# Mutations in a minibinder against a Sphingobium STAS/SEC14 domain-containing protein

The target was a STAS/SEC14 domain-containing protein from Sphingobium.

Target sequence, possibly one domain of the protein: MKYRIGFDDQRKLVSVSFFEFLDAETGQRYTTELSDGLRARQGRGHYNLLITVGQQDIMPQGTVEAINDLVESEAFRIIRKTAVVSHSALHAMQVKRIGENRLIRPVATEKEAMDWFAGEEGPE

Starting binder sequence: SEELEAELREARNLRRALVEGRPSALRYFRGSGDPERKREIIDTLDYLIEVVRDEMEEVRREMQ

A model of the two together, with the target as the first chain:
């Protein structure tokens, strides 16, 4: 298992965990699966996206491009805030350059993510 | 700025560690140094270094 996607419709929270290196093929599978889940939830209001990264943190450019395509897609419009819990400055560098006008941010902890989702001013 | 300079330094330091085979790069080579994965990571770092350098140059130009 390289990743897991969970949808919590009660909390309006989408949770993604990455467990291993996300090569471009797996990145395409991940973005397709996430996109399908988001399409199925159109018209149900907005969701927050929490992403946690285990030991695998840096992504090959093909994976970054698949994620950019997803973030710019119509399906992604139901996502209000995206927080990426990252252990690596390099992964954070990649995340910062995804979806320029989206509310997508690397954070240090899940607590920071959840505080930001609650509508308070988040981490800078 | 300072943030961009720190990012550039971090990316360059990791790239050097990967090329030289230093212990600090080991978390990226958990499969005993898979050459294809090493190449993919180096290519990603080269891209990031170029992007950060372009951003730094734009900041410098705006400060003139």
């Amino acid at each position: 298992m390289k990743y897991r996607i969970g949808f919590d419709d009660q909390r309006k929270l989408v949770s993604v965990s990455f467990f291993e290196f996300l090569d471009a093929e797996t990145g395409q599978r991940y973005t397709t699966e996430l996109s399908d889940g988001l399409r199925a939830r159109q018209g149900r209001g907005h969701y927050n996206l929490l992403i946690t990264v285990g030991q695998q943190d840096i992504m090959p450019q093909g994976t970054v491009e698949a994620i950019n395509d997803l973030v710019e897609s119509e399906a992604f419009r139901i996502i209000r805030k995206t927080a990426v819990v990252s252990h690596s400055a390099l992964h954070a560098m990649q995340v910062k350059r995804i979806g320029e006008n989206r509310l997508i941010r690397p954070v240090a902890t899940e607590k920071e993510a959840m505080d930001w989702f609650a509508g308070e001013e988040g981490p800078e | 700025s300072e943030e961009l300079e720190a990012e550039l330094r971090e990316a360059r330091n990791l790239r050097r560690a990967l090329v030289e085979g230093r212990p600090s790069a080991l978390r990226y080579f958990r499969g005993s140094g898979d050459p294809e994965r090493k190449r993919e990571i180096i290519d990603t770092l080269d891209y990031l270094i170029e992007v950060v350098r372009d951003e730094m140059e734009e900041v410098r130009r705006e400060m003139q």

Every structure and outcome described here was computed, and none was measured.

1. E10D+L45F was made in the starting design, the first parent. Binder Glu10, in helix 1, had rested against target Ala89 and Leu90, and binder Leu45, in helix 3, against target Ile58 and Leu90. The variant scored far below the parent and was dropped. It could not be placed reliably on the target. A phenyl ring may have crowded the hydrophobic patch, or the shorter aspartate may have lost its reach.

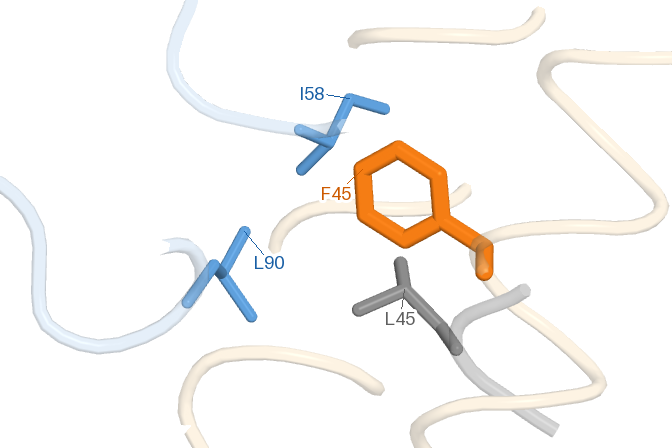
L45F near target Ile58 and Leu90, with the old side chain gray, the new one orange and target residues blue. Dashes in these pictures mark polar contacts in a single prediction; the description keeps to bonds found in a majority of the models.

2. V51E changed a helix 3 valine that only grazed target Arg97. The ranking was essentially unchanged, and the parent was retained. Glutamate also made only marginal contact with that arginine, suggesting that a nearby opposite charge adds little unless the side chains actually pair.

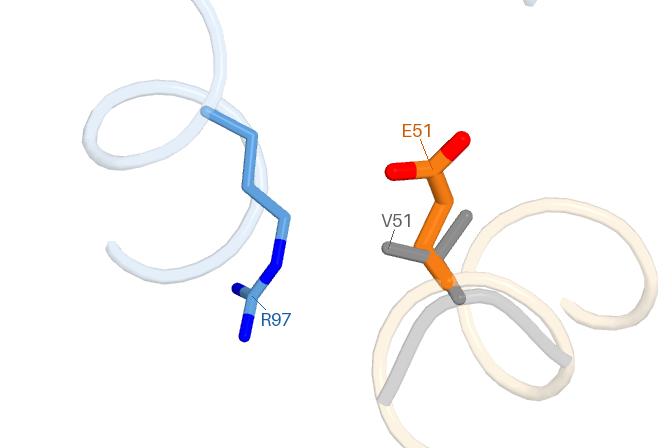
V51E beside target Arg97.

3. R30I+Y47V altered binder Arg30, a loop residue that brushed target Gln55, and binder Tyr47, which lay against target Gln61 from helix 3. The pair was predicted to stabilize the complex and was carried forward. Ile30 packed against target Gln56, while Val47 kept the tyrosine's partner. Binder Thr44 traded its contact with target Ile58 for a hydrogen bond to target Gln94. Closer loop packing may have helped, but neither mutation was tested alone.

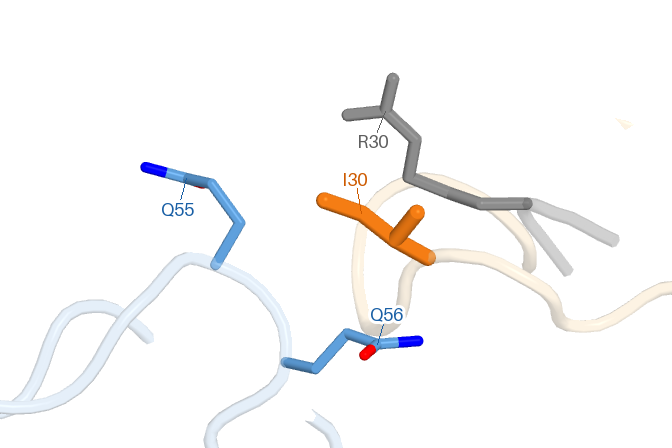
R30I with target Gln55 and Gln56.

4. V47L+V52Y enlarged two helix 3 side chains. Val47 had contacted target Gln61, and Val52 had just reached target Met93 and Arg97. The modelled interaction became much weaker, so the parent stayed. No dependable binding position emerged. Tyrosine may have been too bulky for position 52, although the leucine could also have contributed.

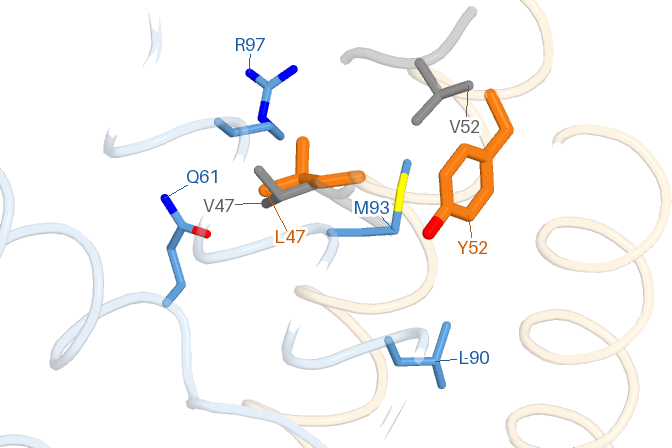
V47L+V52Y among target Gln61, Leu90, Met93 and Arg97.

5. V52I added a single carbon to the same valine at the fringe of target Met93 and Arg97. This design ranked higher and became the parent. Ile52 packed against target Arg97, as binder Val51 now did too, and binder Glu10 gained contact with target Met93. The modest extension probably filled a gap along the arginine's aliphatic stem without needing the room of an aromatic ring.

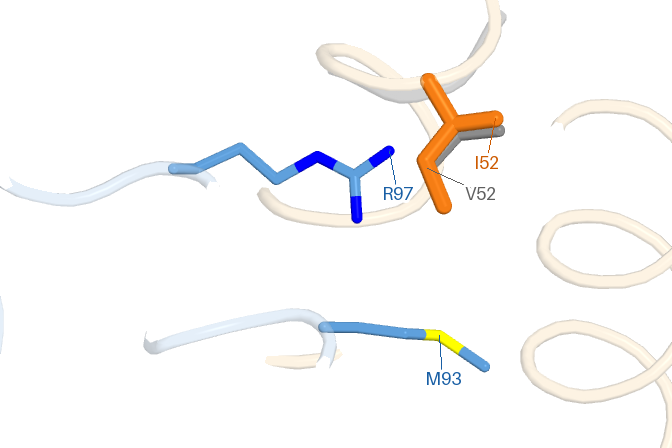
V52I next to target Met93 and Arg97.

6. I41K+T44A changed neighbouring turns of helix 3. Binder Ile41 had only skimmed target Ile58. Binder Thr44 had touched target Pro60 and hydrogen-bonded to the target's Gln61, Gln94 and Met59 backbone. The variant scored above the parent, and both mutations were kept. Lys41 lay along target Phe21, Asp57 and Ile58 and formed a salt bridge with the aspartate, while Ala44 fitted against target Ile58 and Pro60. Binder Tyr28 gained contact with target Asp57 and hydrogen bonds to the target's Ser88 and Ala89 backbone. Lysine's hydrocarbon stem and charged tip plausibly suited this mixed surface, and alanine may have allowed a closer approach, but their contributions were not separated.

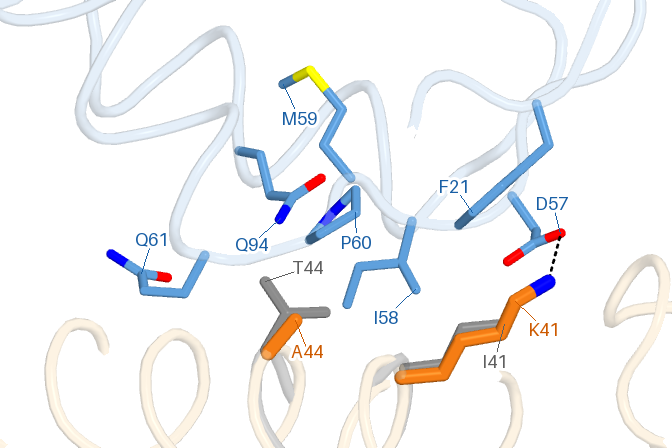
I41K+T44A with target Phe21, Asp57, Ile58, Met59, Pro60, Gln61 and Gln94.

7. Y28R replaced the helix 2 tyrosine that packed against target Asp57 and Leu90 and hydrogen-bonded to target Ser88 and the backbone of Ala89 and Leu90. The mutation was predicted to destabilize the complex and was not kept. Arg28 scarcely reached target Asp57, and binder Phe29 lost contact with target Ile58. A flexible, positive side chain apparently could not replace a rigid ring and its hydroxyl, even near an aspartate.

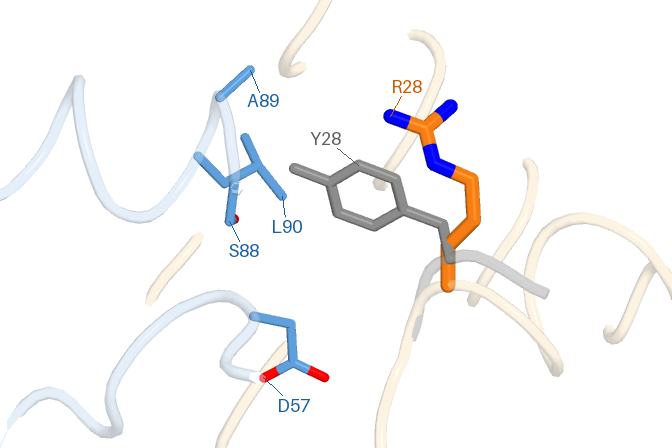
Y28R with target Asp57, Ser88, Ala89 and Leu90.

8. E55W exchanged a helix 3 glutamate that both leaned on target Arg97 and formed a salt bridge with it. The design ranked far lower and was discarded. Trp55 contacted target Arg97 and Glu100, but the salt bridge was gone, as were binder Tyr28's links to target Asp57, Ser88 and Ala89. The charge pair probably mattered more than the added surface, and the large ring may have shifted the binder.

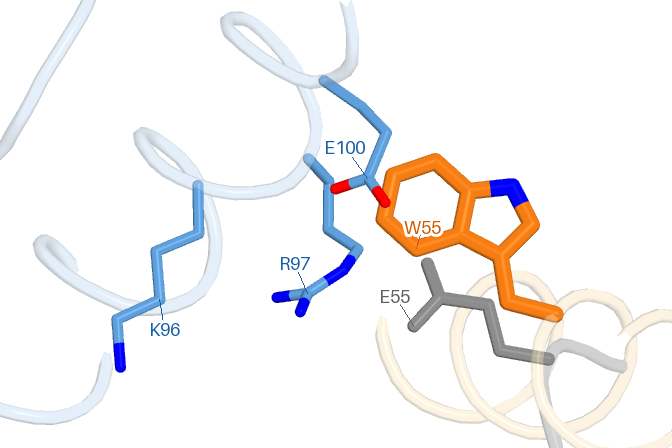
E55W near target Lys96, Arg97 and Glu100.

9. E20D+R22D altered binder Glu20 in helix 1 and Arg22 in the following loop, neither of which had a persistent target contact. The modelled interaction weakened, and the parent stood. Neither aspartate engaged the target, yet binder Tyr28 again lost its links to target Asp57, Ser88 and Ala89. Contacts at the mutated sites did not explain this result.

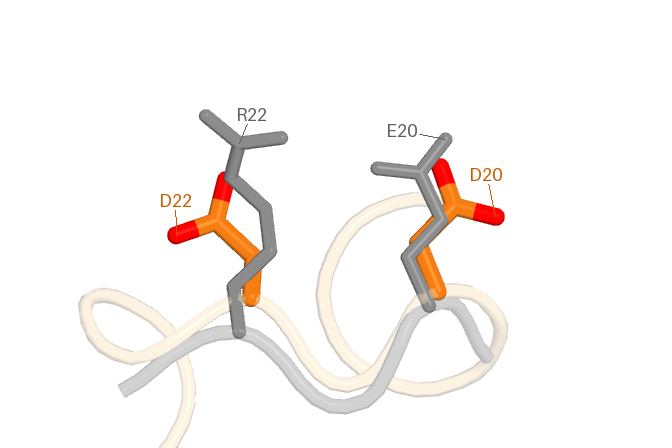
E20D+R22D, with no target residue close enough to draw.

10. Y28R+M63Q combined two sites: binder Tyr28, which had bridged target Asp57 and the Ser88 to Leu90 stretch, and binder Met63, at the end of helix 3 with no lasting target contact. Scoring far below the parent, the variant was set aside. Arg28 only grazed target Asp57, and Gln63 found no partner. Losing the tyrosine likely accounted for part of the drop, but the contacts did not show why it exceeded that of Y28R alone.

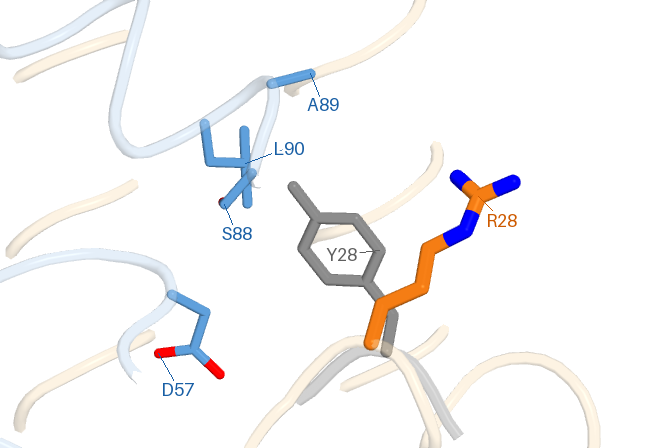
Y28R beside target Asp57, Ser88, Ala89 and Leu90.

11. S24E+Y28R made two changes in helix 2, where Ser24 had no regular partner and Tyr28 held its hydrogen bonds around target Ser88. This pair ranked lower and was not adopted. Glu24 stayed unengaged, and Arg28 again made only glancing contact with target Asp57. The missing tyrosine was the simplest explanation, being common to all three Y28R variants.

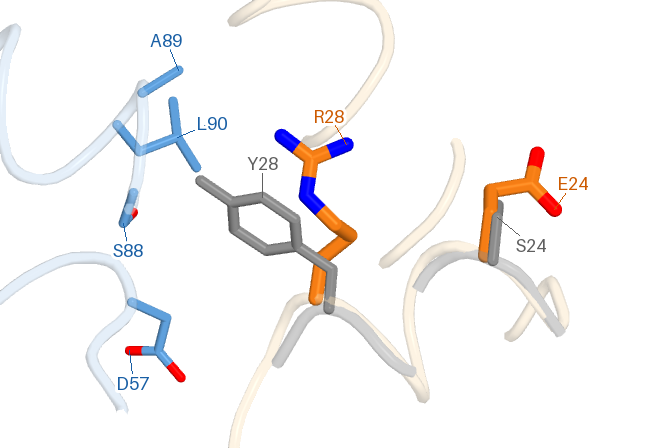
S24E+Y28R with target Asp57, Ser88, Ala89 and Leu90.

12. E10R+L48Y changed binder Glu10, which touched target Met93, and binder Leu48, which sat in helix 3 against target Met93 and Gln94. The mutations were predicted to destabilize the complex severely and were rejected. The binder's placement became uncertain, leaving no contacts to interpret. Tyrosine may have overfilled the leucine's space, and the charge reversal may have been unfavourable facing a target helix that carries Lys96 and Arg97.

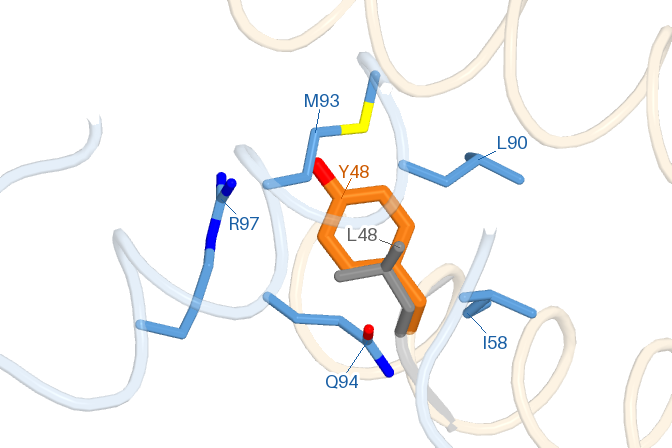
L48Y laid onto the parent's pose, with target Ile58, Leu90, Met93, Gln94 and Arg97.

13. E7Y+V47H replaced binder Glu7, a helix 1 residue that contacted target Met93 and formed salt bridges with target Lys96 and Arg97, along with binder Val47, which met target Gln61. The variant ranked far beneath the parent, which was retained. No trustworthy arrangement of the two chains was found. Removing the acidic partner of two basic residues was a likely cause, though histidine's share was unknown.

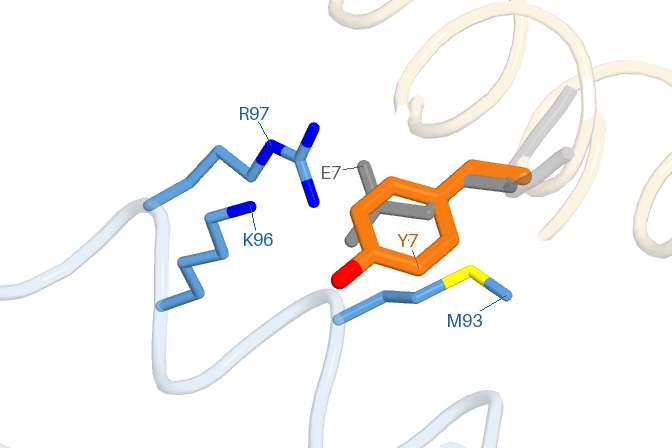
E7Y overlaid on the parent's pose, with target Met93, Lys96 and Arg97.

14. K41I+I52V restored two starting residues. Binder Lys41 had spanned target Phe21, Asp57 and Ile58, and binder Ile52 had rested on target Arg97. The modelled interaction grew much weaker, and neither reversion was kept. Ile41 held the two hydrophobic contacts but lost the salt bridge, Val52 hardly reached the arginine, and binder Tyr28 lost its hydrogen bonds to the target. New contacts from binder Glu10 to target Leu90 and from binder Glu40 to target Pro60 evidently did not compensate.

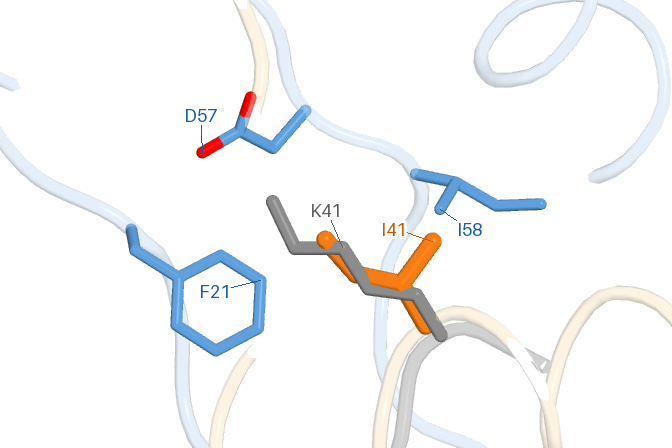
K41I with target Phe21, Asp57 and Ile58.

15. K41R swapped one basic residue for another where binder Lys41 paired with target Asp57 and lay across target Phe21 and Ile58. It scored far below the parent and was dropped. Arg41 kept the salt bridge and both hydrophobic contacts but no longer packed against the aspartate. Binder Tyr28 lost its contact with target Asp57 and its hydrogen bonds to the backbone of target Ala89 and Leu90. Charge alone was therefore insufficient, perhaps because the broader guanidinium group disturbed the local fit.

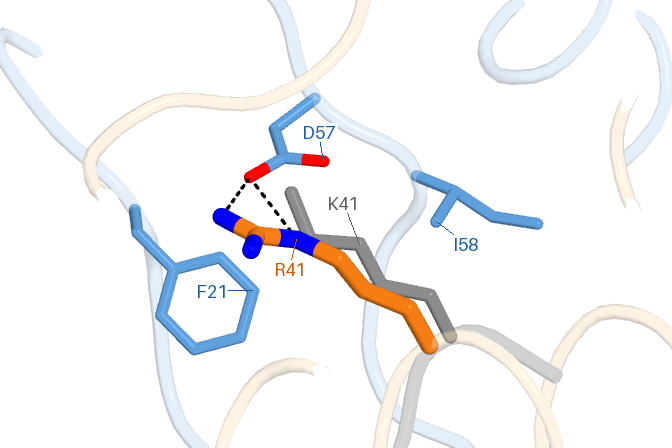
K41R among target Phe21, Asp57 and Ile58.

16. L14F+I52V altered binder Leu14, which met target Leu90 from helix 1, and binder Ile52, which met target Arg97. The design ranked lower, leaving the parent in place. Phe14 kept the leucine's contact and also reached target Asp57, but Val52 only brushed the arginine, and binder Tyr28 lost its links to target Asp57, Ser88 and Ala89. Given trial 5, the return to valine could explain the decline, so the phenylalanine's own effect remained unclear.

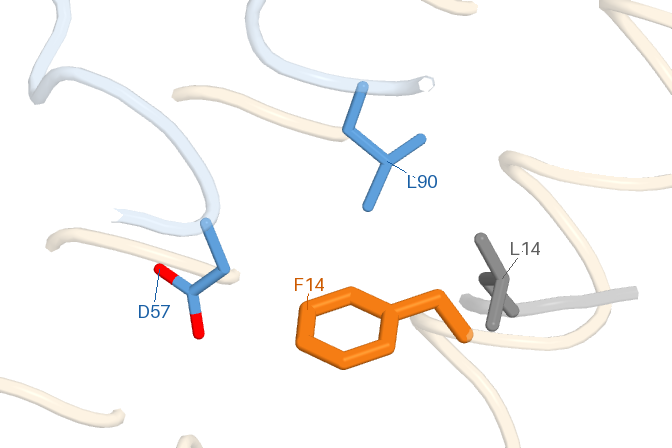
L14F near target Asp57 and Leu90.

17. A11I+A44T enlarged two binder alanines. Ala11, in helix 1, had lightly touched target Leu90 and Met93, and Ala44 had nestled against target Ile58 and Pro60. The pair was predicted to destabilize the complex greatly and was discarded. Ile11 packed against target Met93 and binder Ile30 reached target Asp57, but Thr44 kept only target Ile58 and recovered none of its earlier hydrogen bonds. Binder Tyr28 lost the same links as in trial 16. Either larger side chain may have propped the surfaces apart.

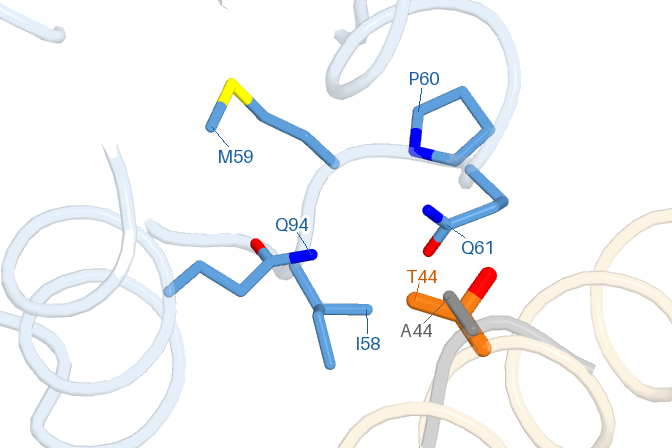
A44T with target Ile58, Met59, Pro60, Gln61 and Gln94.

18. E7Y+L45S changed binder Glu7, the salt-bridge partner of target Lys96 and Arg97, and binder Leu45, which covered target Ile58 and Leu90. The variant scored far below the parent and was not kept. Its binding geometry could not be established. The loss of charge pairing, the loss of hydrophobic packing to a small polar serine, or both could have been responsible.

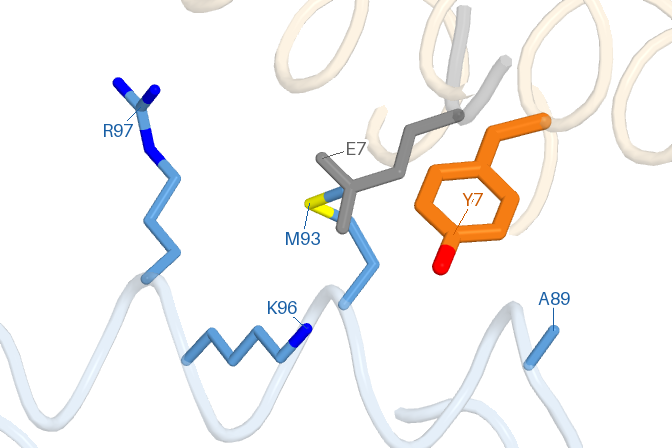
E7Y beside target Ala89, Met93, Lys96 and Arg97.

19. R37E+L48Y altered two helix 3 residues: Arg37, which lay against target Phe21, and Leu48, which contacted target Met93 and Gln94. The modelled interaction was far weaker, and the parent remained. As with the earlier L48Y variant, no reliable complex formed in the prediction. That repetition suggested crowding by the tyrosine, although glutamate at position 37 might also have given up useful packing against the target's aromatic ring.

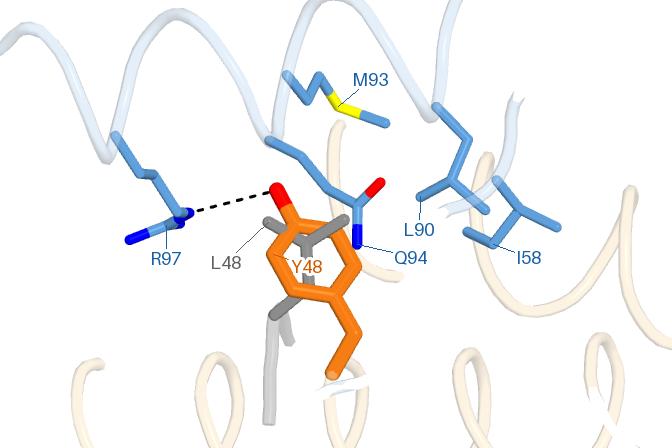
L48Y with target Ile58, Leu90, Met93, Gln94 and Arg97.

The best design came from trial 6 and carried R30I+I41K+T44A+Y47V+V52I. It ranked far above the starting design, and its interface was predicted with confidence.

Final binder sequence: SEELEAELREARNLRRALVEGRPSALRYFIGSGDPERKREKIDALDVLIEVIRDEMEEVRREMQ

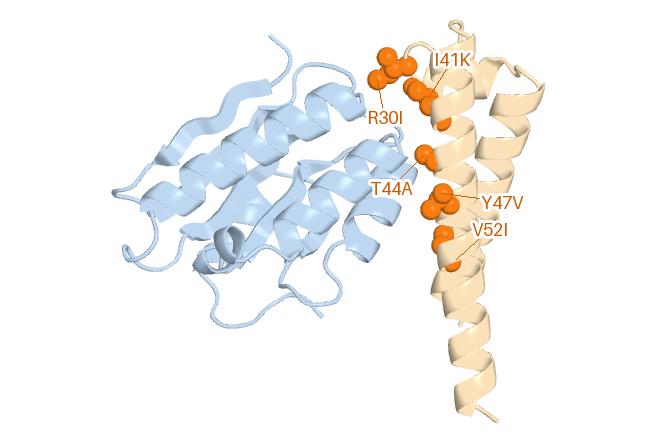
The whole final complex, with the target pale blue, the binder pale orange and side chains that differ from the start as orange spheres.

The predictions favored a binder that covered target Ile58, Leu90 and Met93 with closely fitting hydrophobic side chains, supplied here by binder Leu14, Phe29, Leu45 and Leu48. Beside that patch, they favored tyrosine at binder position 28, hydrogen-bonded to target Ser88 and the adjoining backbone, and lysine rather than arginine at position 41, paired with target Asp57. The target's basic Lys96 and Arg97 were best met by binder glutamates at positions 7 and 55, with isoleucine at 52 against the arginine. Binder Ile30, Ala44 and Val47 also belonged to the preferred design, although each arrived with a second mutation.

The predictions disfavored arginine at binder position 28 or 41 and tryptophan at 55, each tested alone. Aromatic rings at 7, 45, 48 or 52, serine at 45 and added bulk at 11 and 44 also appeared best avoided, on the less direct evidence of paired mutations. Several lower-ranked variants gained a local contact while losing some of binder Tyr28's hydrogen bonds, so the predictions favored preserving that network over simply touching more of the target.